Side-chain chemistry of a minibinder against 7,8-dihydroneopterin aldolase

This site on 7,8-dihydroneopterin aldolase mixes leucines and small residues with arginines, glutamates and glutamines across a mostly helical surface. Covering nonpolar groups is generally favorable, while stripping water from their charged and polar neighbors has a cost, and any binder has to balance the two. All structures and binding outcomes here come from computational prediction, not measurement.

Target sequence: MFVLPPWNEPEPLRCLFVRNMLLDAYIGVFEHEQGVTQRIRVNVAFGVADDVTQGVGADDLERTVSYERVVLLIRELVAQGHVALVETLAERIAQGVLADRRVRITRVRVEKLDIFDDAESVGVEIERRNPAA

Starting binder sequence: SSAEFEGLTAEELLERLEEEAESVLVLPDVVYVYFGYNVFIVYVNGKARVVEGRDAENMSEEDLQYVRDAADALEERLNQ

In silico complex, binder last:
């Protein structure tokens, strides 16, 4: 199960996520991986400060962190060219999510789906925090 | 326009963006500049791209043009 890690601070967080996003990516260090895409699966969970001082506000996207930005970020990072390590892509995604200072914590998993016939996937999962302004 | 960033070094450009954007994050292999409204620049592999979600419709055209000019400037200066 892919979920945010424990949050030990008193402020409440709202959890947002992109679940099981499938993409074709140029990724990997092996010679057979060069010049061709392979399937990857991306999972992102991220926690934002849940400011309710004016309720949720108007039904207005301007006031909230959007999972759309995270989807667009992932697409752009994958589209920019070959990435040698899954760890590199996972780190870029995590840091891009945290570039919005309202995001306090994120967990990112990147899986390669086509590497081994007898494993569903291999990959990396990382957790990054933005605890203080 | 490119005139707003003419003559700036990479360092001067990043300092300007630190003052005017919501955040600038410089990492060894990527630069992010976040402007709010889910509008941001990703610089990676020698390319700077503006990412605009639906919220970009709520930014003025002048502000969006500034973002595009900043992306062009980043690409030009950081590729030196």
């Amino acid at each position: 199960m892919f979920v945010l890690p424990p949050w030990n601070e008193p402020e409440p967080l709202r959890c947002l996520f992109v679940r099981n996003m499938l993409l074709d990516a140029y990724i990997g260090v092996f010679e057979h991986e060069q010049g061709v895409t392979q399937r990857i699966r991306v999972n992102v969970a991220f926690g934002v400060a849940d400011d309710v001082t004016q309720g949720v506000g108007a039904d207005d996207l301007e006031r909230t962190v959007s999972y759309e930005r995270v989807v667009l970020l992932i697409r752009e990072l994958v589209a920019q060219g070959h990435v040698a390590l899954v760890e590199t892509l996972a780190e870029r995604i995590a840091q891009g999510v945290l570039a919005d200072r309202r995001v306090r914590i994120t967990r990112v998993r990147v899986e390669k789906l086509d590497i081994f016939d007898d494993a569903e996937s291999v990959g990396v999962e990382i957790e990054r925090r933005n605890p203080a302004a | 326009s490119s005139a707003e960033f003419e003559g700036l070094t990479a360092e001067e450009l990043l300092e300007r963006l630190e003052e005017e954007a919501e955040s600038v994050l410089v990492l060894p292999d990527v630069v992010y500049v976040y402007f709010g409204y889910n509008v941001f620049i990703v610089y990676v592999n020698g390319k700077a791209r503006v990412v605009e979600g639906r919220d970009a419709e709520n930014m003025s055209e002048e502000d969006l043009q500034y973002v595009r000019d900043a992306a062009d400037a980043l690409e030009e200066r950081l590729n030196q």

The 80-residue binder meets the target with four strands and nearby loops. Each variant is built on, and compared with, the best design so far, called the reference. All changes are in the binder, and they carry forward only when a variant becomes the reference.

Val42→Ser, in the third strand, scores far below the starting design. Valine lightly touches the target's Leu73 and Leu77, whereas serine hydrogen-bonds to the target's Gln80. The likely explanation is that a hydroxyl is a poor neighbor for those leucines, and the new bond does not repay the loss of nonpolar cover.

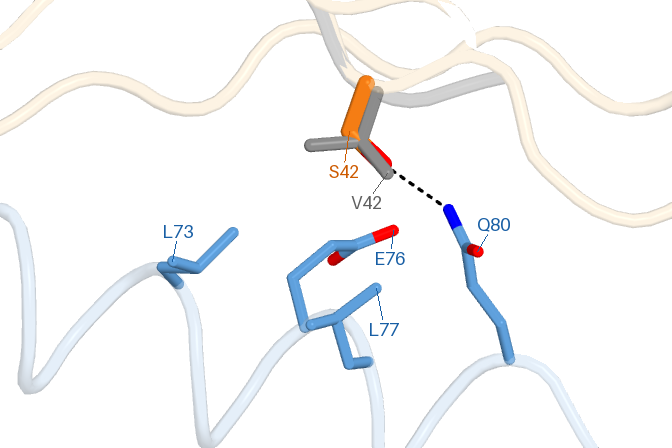
Val42→Ser, with the old side chain in gray, the new one in orange, and target residues Leu73, Glu76, Leu77 and Gln80 in blue. Each close-up shows one of several predicted models, with close polar atoms joined by dashes; some don't hold up in repeat predictions, and the text doesn't count them.

Asn38→Asp, in a loop, is predicted to stabilize the complex and becomes the reference. Both side chains lie against the target's Arg69, but aspartate adds a hydrogen bond to the target's Ser66. It also brings a negative charge near the target's Glu68. In this setting, the bond and the nearby arginine may outweigh that repulsion.

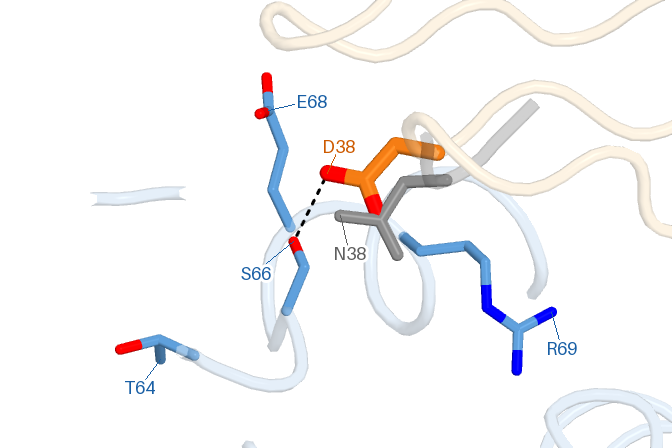
Asn38→Asp with target residues Thr64, Ser66, Glu68 and Arg69.

Leu27→Ile, in the first strand, scores level with the reference and is not kept. Either isomer rests against the target's Gln95. Nearby, the target's Arg92 trades a salt bridge with binder Asp29 for contact with binder Val30, apparently an even exchange.

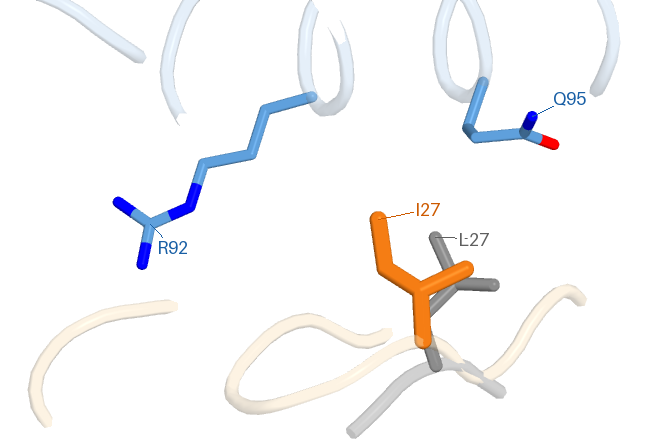
Leu27→Ile with target residues Arg92 and Gln95.

Leu27→Asn/Asp29→Leu/Phe40→Val scores below the reference. Binder Asn27 hydrogen-bonds to the target's Gln95. Leucine at loop position 29 gives up the salt bridge to the target's Arg92, making a backbone hydrogen bond to it and leaning on neighboring Glu91. In the third strand, phenylalanine covers the target's Arg69 and Leu73, while valine only grazes Arg69. Lost charge pairing and lost bulk could both matter, but their effects cannot be separated.

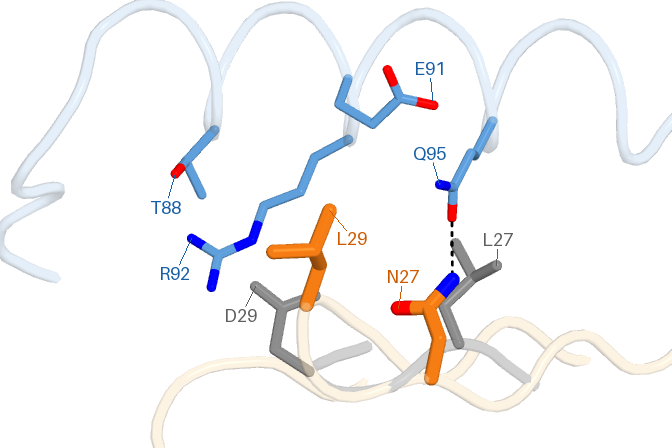
Asp29→Leu and Leu27→Asn with target residues Thr88, Glu91, Arg92 and Gln95.

With Leu27→Gln, predicted stability is essentially unchanged, and the reference stands. Glutamine lies along the target's Gln95 as leucine does, suggesting that this contact does not require a purely nonpolar side chain.

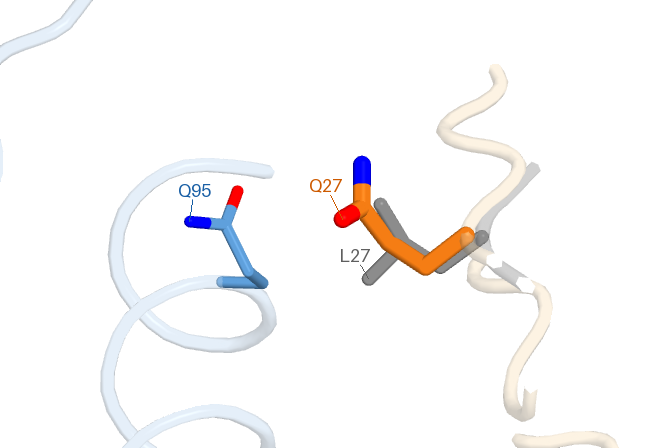
Leu27→Gln with target residue Gln95.

Asp29→Trp/Val44→His/Asp55→Trp is predicted to destabilize the complex severely. In the reference, binder Asp29 pairs with the target's Arg92, third-strand Val44 meets the target's Gln80, and loop residue Asp55 meets the target's Leu61. The variant cannot be placed reliably on the target, so its contacts are unknown. The bulky rings may not fit, but no single change can be blamed.

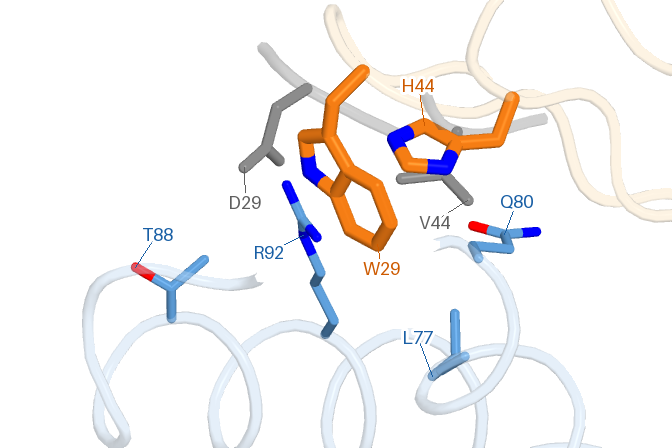
Val44→His and Asp29→Trp with target residues Leu77, Gln80, Thr88 and Arg92.

Asp55→Val scores about the same as the reference and is set aside. The loop side chain shifts its contact from the target's Leu61 to adjacent Glu62, so neither its charge nor its original partner appears essential.

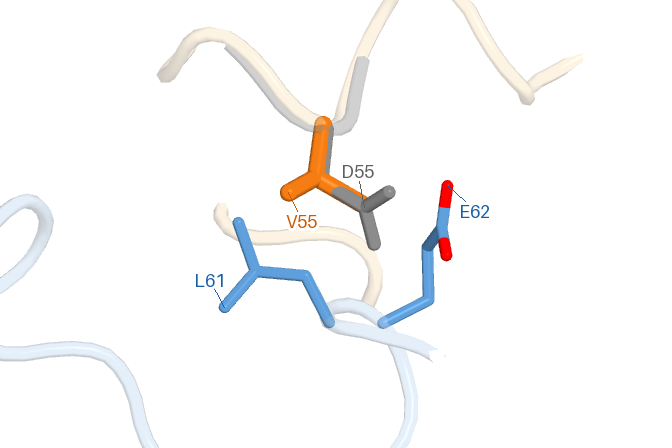
Asp55→Val with target residues Leu61 and Glu62.

Gly36→Pro/Phe40→Leu/Tyr66→Phe scores above the reference, and all three changes carry forward. Binder positions 36, in the second strand, and 66, in the second helix, have no persistent target contact before or after. Leucine at 40 touches the target's Arg69 and Leu73 more lightly than phenylalanine. Elsewhere, binder Glu22 gains a salt bridge to the target's Arg69, binder Tyr34 a hydrogen bond to the target's Gly96 backbone, and binder Arg54 packing against the target's Glu68. Binder Ser23 and Asp38 lose contact with the target's Arg101 and Arg69, respectively. Proline may stiffen the backbone, or leucine may let the sheet settle differently, but the contacts do not single out a cause.

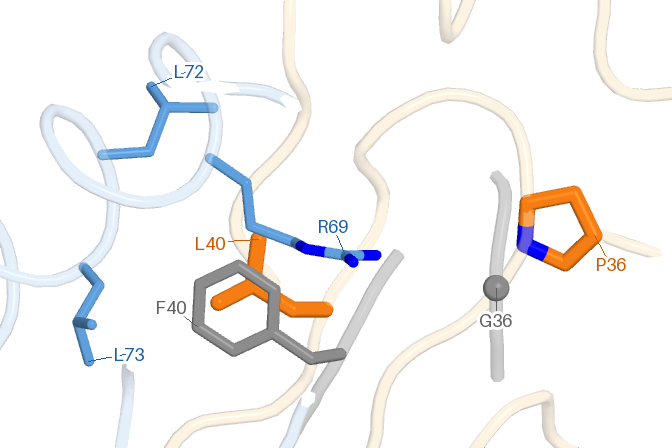
Phe40→Leu and Gly36→Pro with target residues Arg69, Leu72 and Leu73.

Leu25→Gly, in the first strand, ties with the reference and is not adopted. Leucine reaches the target's Gln95 and Ala99, while glycine only brushes Ala99. Binder Tyr34 also loses contact with the target's Asp100, but binder Leu40 gains the target's Leu72, which may compensate.

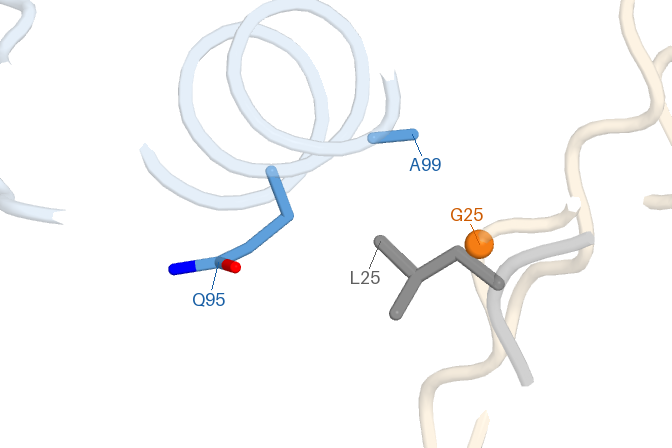
Leu25→Gly with target residues Gln95 and Ala99.

Pro36→Gly/Asp38→Asn/Phe66→Tyr is predicted to destabilize the complex. Binder positions 36 and 66 still lack lasting target contacts, and asparagine rests against the target's Ser66 and Arg69 without aspartate's hydrogen bond. Binder Tyr34 gains a hydrogen bond to the target's Asp100, but the binder's Glu22 salt bridge disappears, and its Leu25 and Tyr32 part from the target's Gln95 and Leu77, respectively. This variant is the starting design plus Phe40→Leu, so that change alone does not reproduce the gains so far.

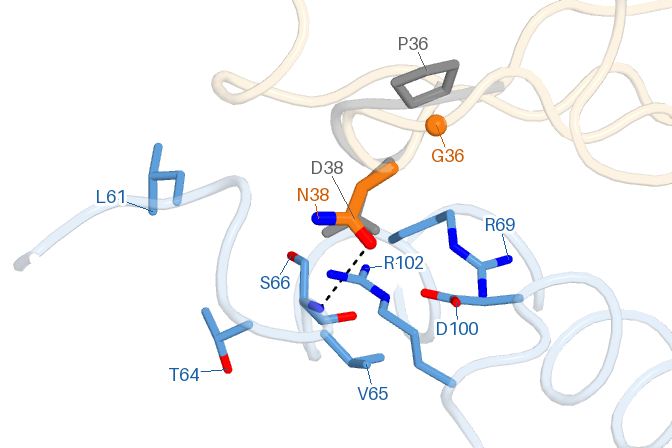
Asp38→Asn and Pro36→Gly, with the old binder laid onto the new pose, and target residues including Ser66, Arg69 and Asp100.

Tyr37→His/Val42→Ile/Phe66→Leu scores on a par with the reference, which stays. Histidine at loop position 37 skims the target's Glu62, where tyrosine has no regular partner, and binder position 66 remains off the interface. Isoleucine at 42 keeps valine's contact with the target's Glu76 and adds Leu73, but lacks the backbone hydrogen bond to the target's Gln80. Binder Tyr32 also gains the target's Ala99. Set beside the serine result, this suggests that position 42 suits a branched nonpolar residue.

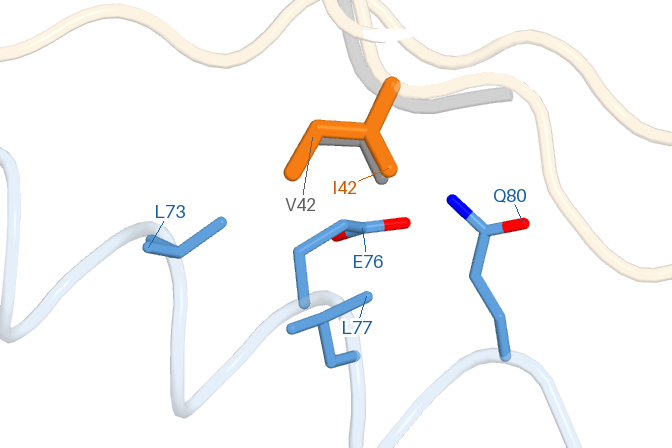
Val42→Ile with target residues Leu73, Glu76, Leu77 and Gln80.

Leu27→Ile, made on the present reference, leaves predicted stability about the same and is not retained. Contact with the target's Gln95 persists. The target's Arg92 gains binder Val30 while losing binder Asp29 and Val44, with no evident net benefit.

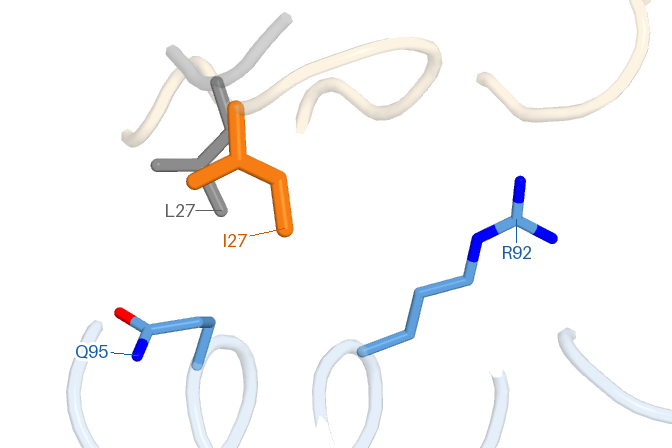
Leu27→Ile beside the target's Arg92 and Gln95.

Leu25→Val/Tyr32→Phe/Tyr34→Phe is predicted to stabilize the complex and becomes the reference. Valine keeps contact with the target's Ala99 but not Gln95. Both second-strand rings lose their hydroxyls and their hydrogen bonds to the target backbone, at Arg92 for position 32 and Gly96 for position 34. Binder Phe32 stays on the target's Leu73, Leu77 and Gly96, and exchanges Gln95 for packing against Arg92. Binder Phe34 stays on the target's Arg69 and Ala99, leaves Asp100 and lies over Gly96.

Around them, binder Ser23 closes on the target's Ala99, and the target's Arg92 swaps binder Asp29 and Val44 for Leu27 and Val30. Glycine and alanine leave a shallow patch on a helix, and plain rings plausibly cover it better than rings with hydroxyls to satisfy. This variant alone does not divide the credit among its changes.

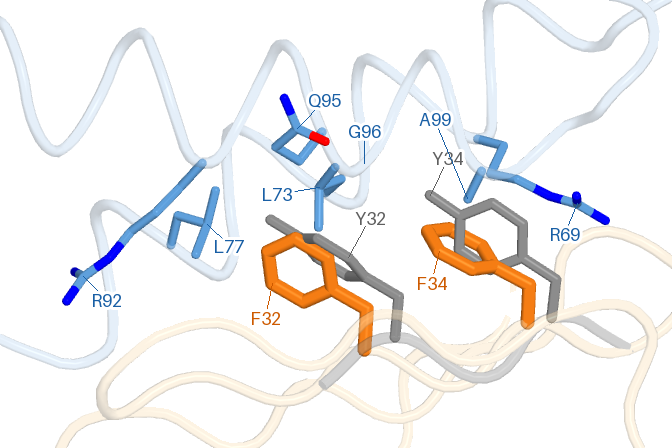
Tyr32→Phe and Tyr34→Phe with target residues including Arg69, Leu73, Leu77, Arg92, Gly96 and Ala99.

Phe34→Tyr/Leu40→Trp/Asp55→Gly scores far below the reference. Tyrosine moves off the target's Gly96 and onto Asp100. Tryptophan keeps the target's Leu73 but exchanges Leu72 for Arg69, and glycine drops a faint contact with the target's Leu61. The binder also loses its Glu22 salt bridge and its recently gained Ser23 and Leu27 contacts. Larger side chains around the target's Arg69 may unseat the sheet, though their individual shares are unclear.

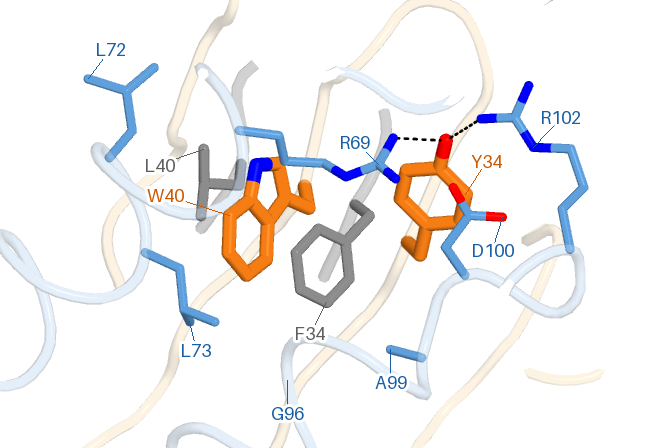
Phe34→Tyr and Leu40→Trp with target residues including Arg69, Leu72, Leu73, Gly96 and Asp100.

For Leu27→Tyr/Asp38→Asn/Asp55→Glu, the prediction is a large destabilization. Tyrosine holds the target's Gln95 but loses Arg92, which returns from binder Val30 to binder Asp29 and Val44. Asparagine hydrogen-bonds to the target's Ser66 and Glu68 but leaves Arg69, and glutamate finds no consistent partner. Binder Phe32 also slips off the target's Leu73. Disturbed nonpolar packing is a reasonable explanation, but cannot be assigned to one change.

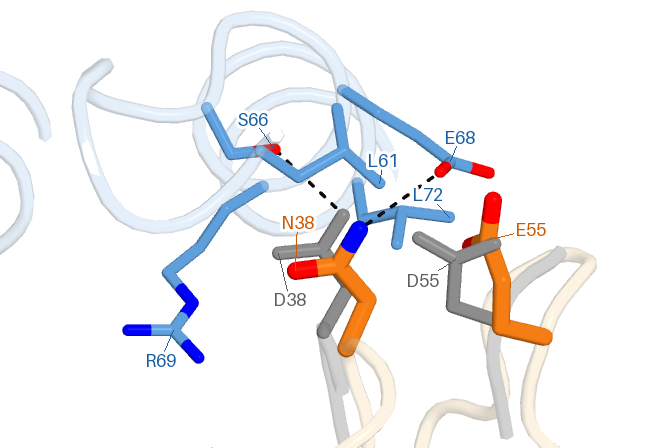
Asp38→Asn and Asp55→Glu with target residues Leu61, Ser66, Glu68, Arg69 and Leu72.

Phe34→Leu scores below the reference. Leucine still meets the target's Arg69, but lies against Asp100 instead of Gly96 and Ala99. Binder Asp29 regains its salt bridge, while binder Glu22 loses its own and binder Ser23 and Leu27 lose packing. Nonpolar character alone seems insufficient here, probably because a branched side chain covers the shallow patch less well than a flat ring.

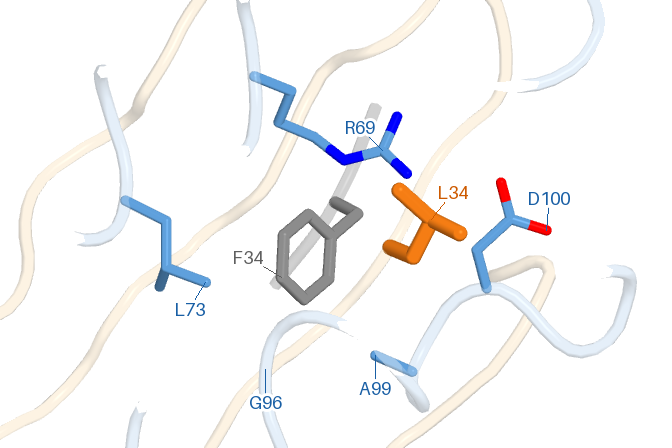
Phe34→Leu with target residues Arg69, Leu73, Gly96, Ala99 and Asp100.

Arg49→Lys, in the fourth strand, scores even with the reference, so arginine stays. Arginine lies against the target's Glu76 and forms a salt bridge with it, whereas lysine touches the target's Glu76 and Gln80 without one. That charge pair appears replaceable.

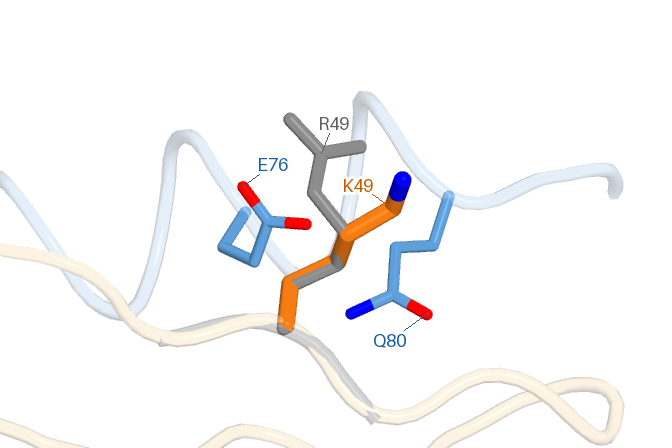
Arg49→Lys with target residues Glu76 and Gln80.

Asp38→Asn on its own makes no appreciable difference to predicted stability and is not kept. Asparagine retains the hydrogen bond to the target's Ser66, leaves Arg69, and replaces charge repulsion at the target's Glu68 with a hydrogen bond. However, Glu68 loses its salt bridge with binder Arg54 and now lies near the like charge of binder Asp55. These effects may cancel. Aspartate's earlier advantage thus seems to depend on its surroundings, and this change alone does not explain the large loss with Leu27→Tyr/Asp38→Asn/Asp55→Glu.

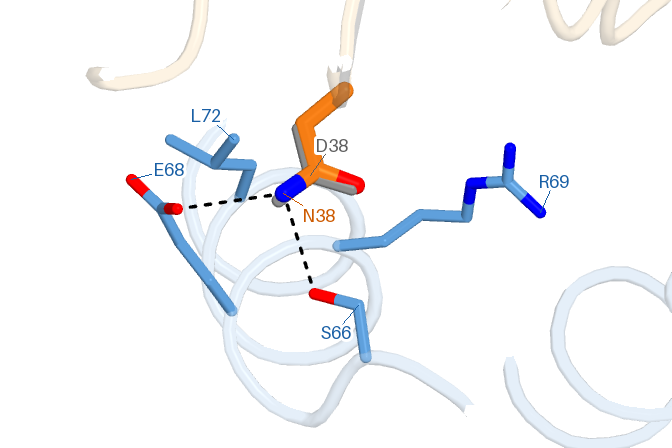
Asp38→Asn with target residues Ser66, Glu68, Arg69 and Leu72.

Phe34→Tyr on its own scores far below the reference. The ring keeps the target's Arg69 and Ala99 and adds Asp100, but a backbone hydrogen bond replaces its packing over Gly96. Although binder Asp29 recovers its salt bridge, binder Ser23, Leu27 and Leu40 lose packing against the target's Ala99, Arg92 and Leu72, respectively. Accommodating the hydroxyl apparently loosens the fit across the sheet. This supports a role for Phe34 in the earlier gain, and could account for much of the loss with Phe34→Tyr/Leu40→Trp/Asp55→Gly.

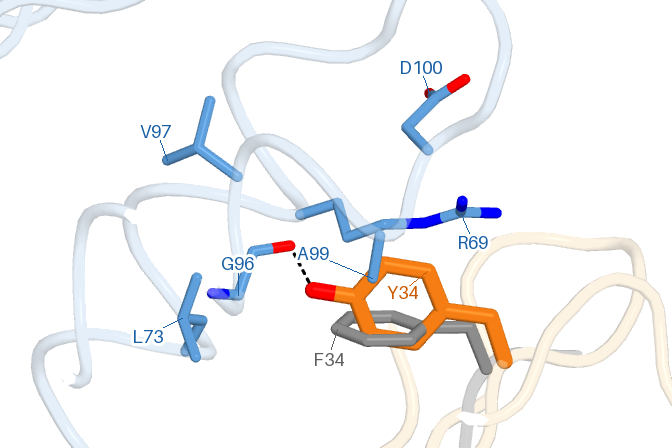
Phe34→Tyr with target residues including Arg69, Gly96, Ala99 and Asp100.

The best design overall carries Leu25→Val/Tyr32→Phe/Tyr34→Phe/Gly36→Pro/Asn38→Asp/Phe40→Leu/Tyr66→Phe. It scores far above the starting design, and its interface is predicted with confidence.

Final binder sequence: SSAEFEGLTAEELLERLEEEAESVVVLPDVVFVFFPYDVLIVYVNGKARVVEGRDAENMSEEDLQFVRDAADALEERLNQ

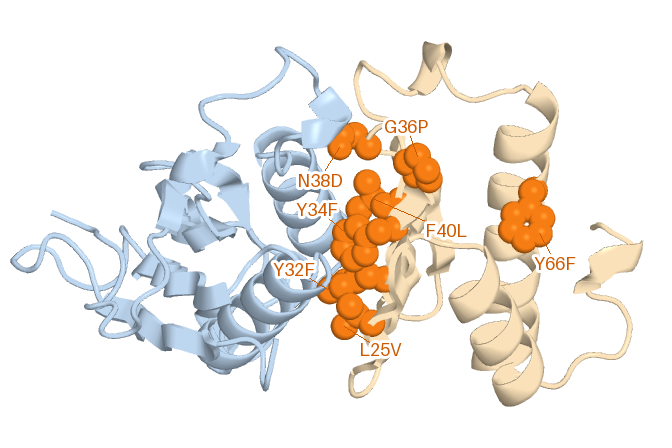
The whole final complex, with the target in pale blue, the binder in pale orange, and side chains that differ from the start as orange spheres.

The predictions favor a nonpolar center on the binder's second and third strands. The clearest preference is for phenylalanine at position 34, over the target's Arg69, Gly96 and Ala99. Position 42 favors a branched nonpolar residue, valine or apparently isoleucine. Binder Phe32 and Leu40 together cover the target's Leu72, Leu73 and Leu77, although neither change is tested alone, and the same caution applies to binder Val25, Pro36 and Phe66.

Around that center, the favored design pairs binder Glu22, Arg49 and Arg54 with the target's Arg69, Glu76 and Glu68, respectively, while binder Ser23, Asp38 and Asn45 supply hydrogen bonds. The rim is more forgiving. In the backgrounds tried, position 25 accepts glycine, 27 isoleucine or glutamine, 49 lysine and 55 valine, while aspartate at 38 matches or exceeds asparagine.

The predictions argue against serine at 42, against tyrosine or leucine at 34 in the final setting, and, less certainly because they come in combinations, against tyrosine at 27, histidine at 44 and tryptophan at 29, 40 or 55. At the center of this site, they favor close nonpolar packing over an added hydrogen bond.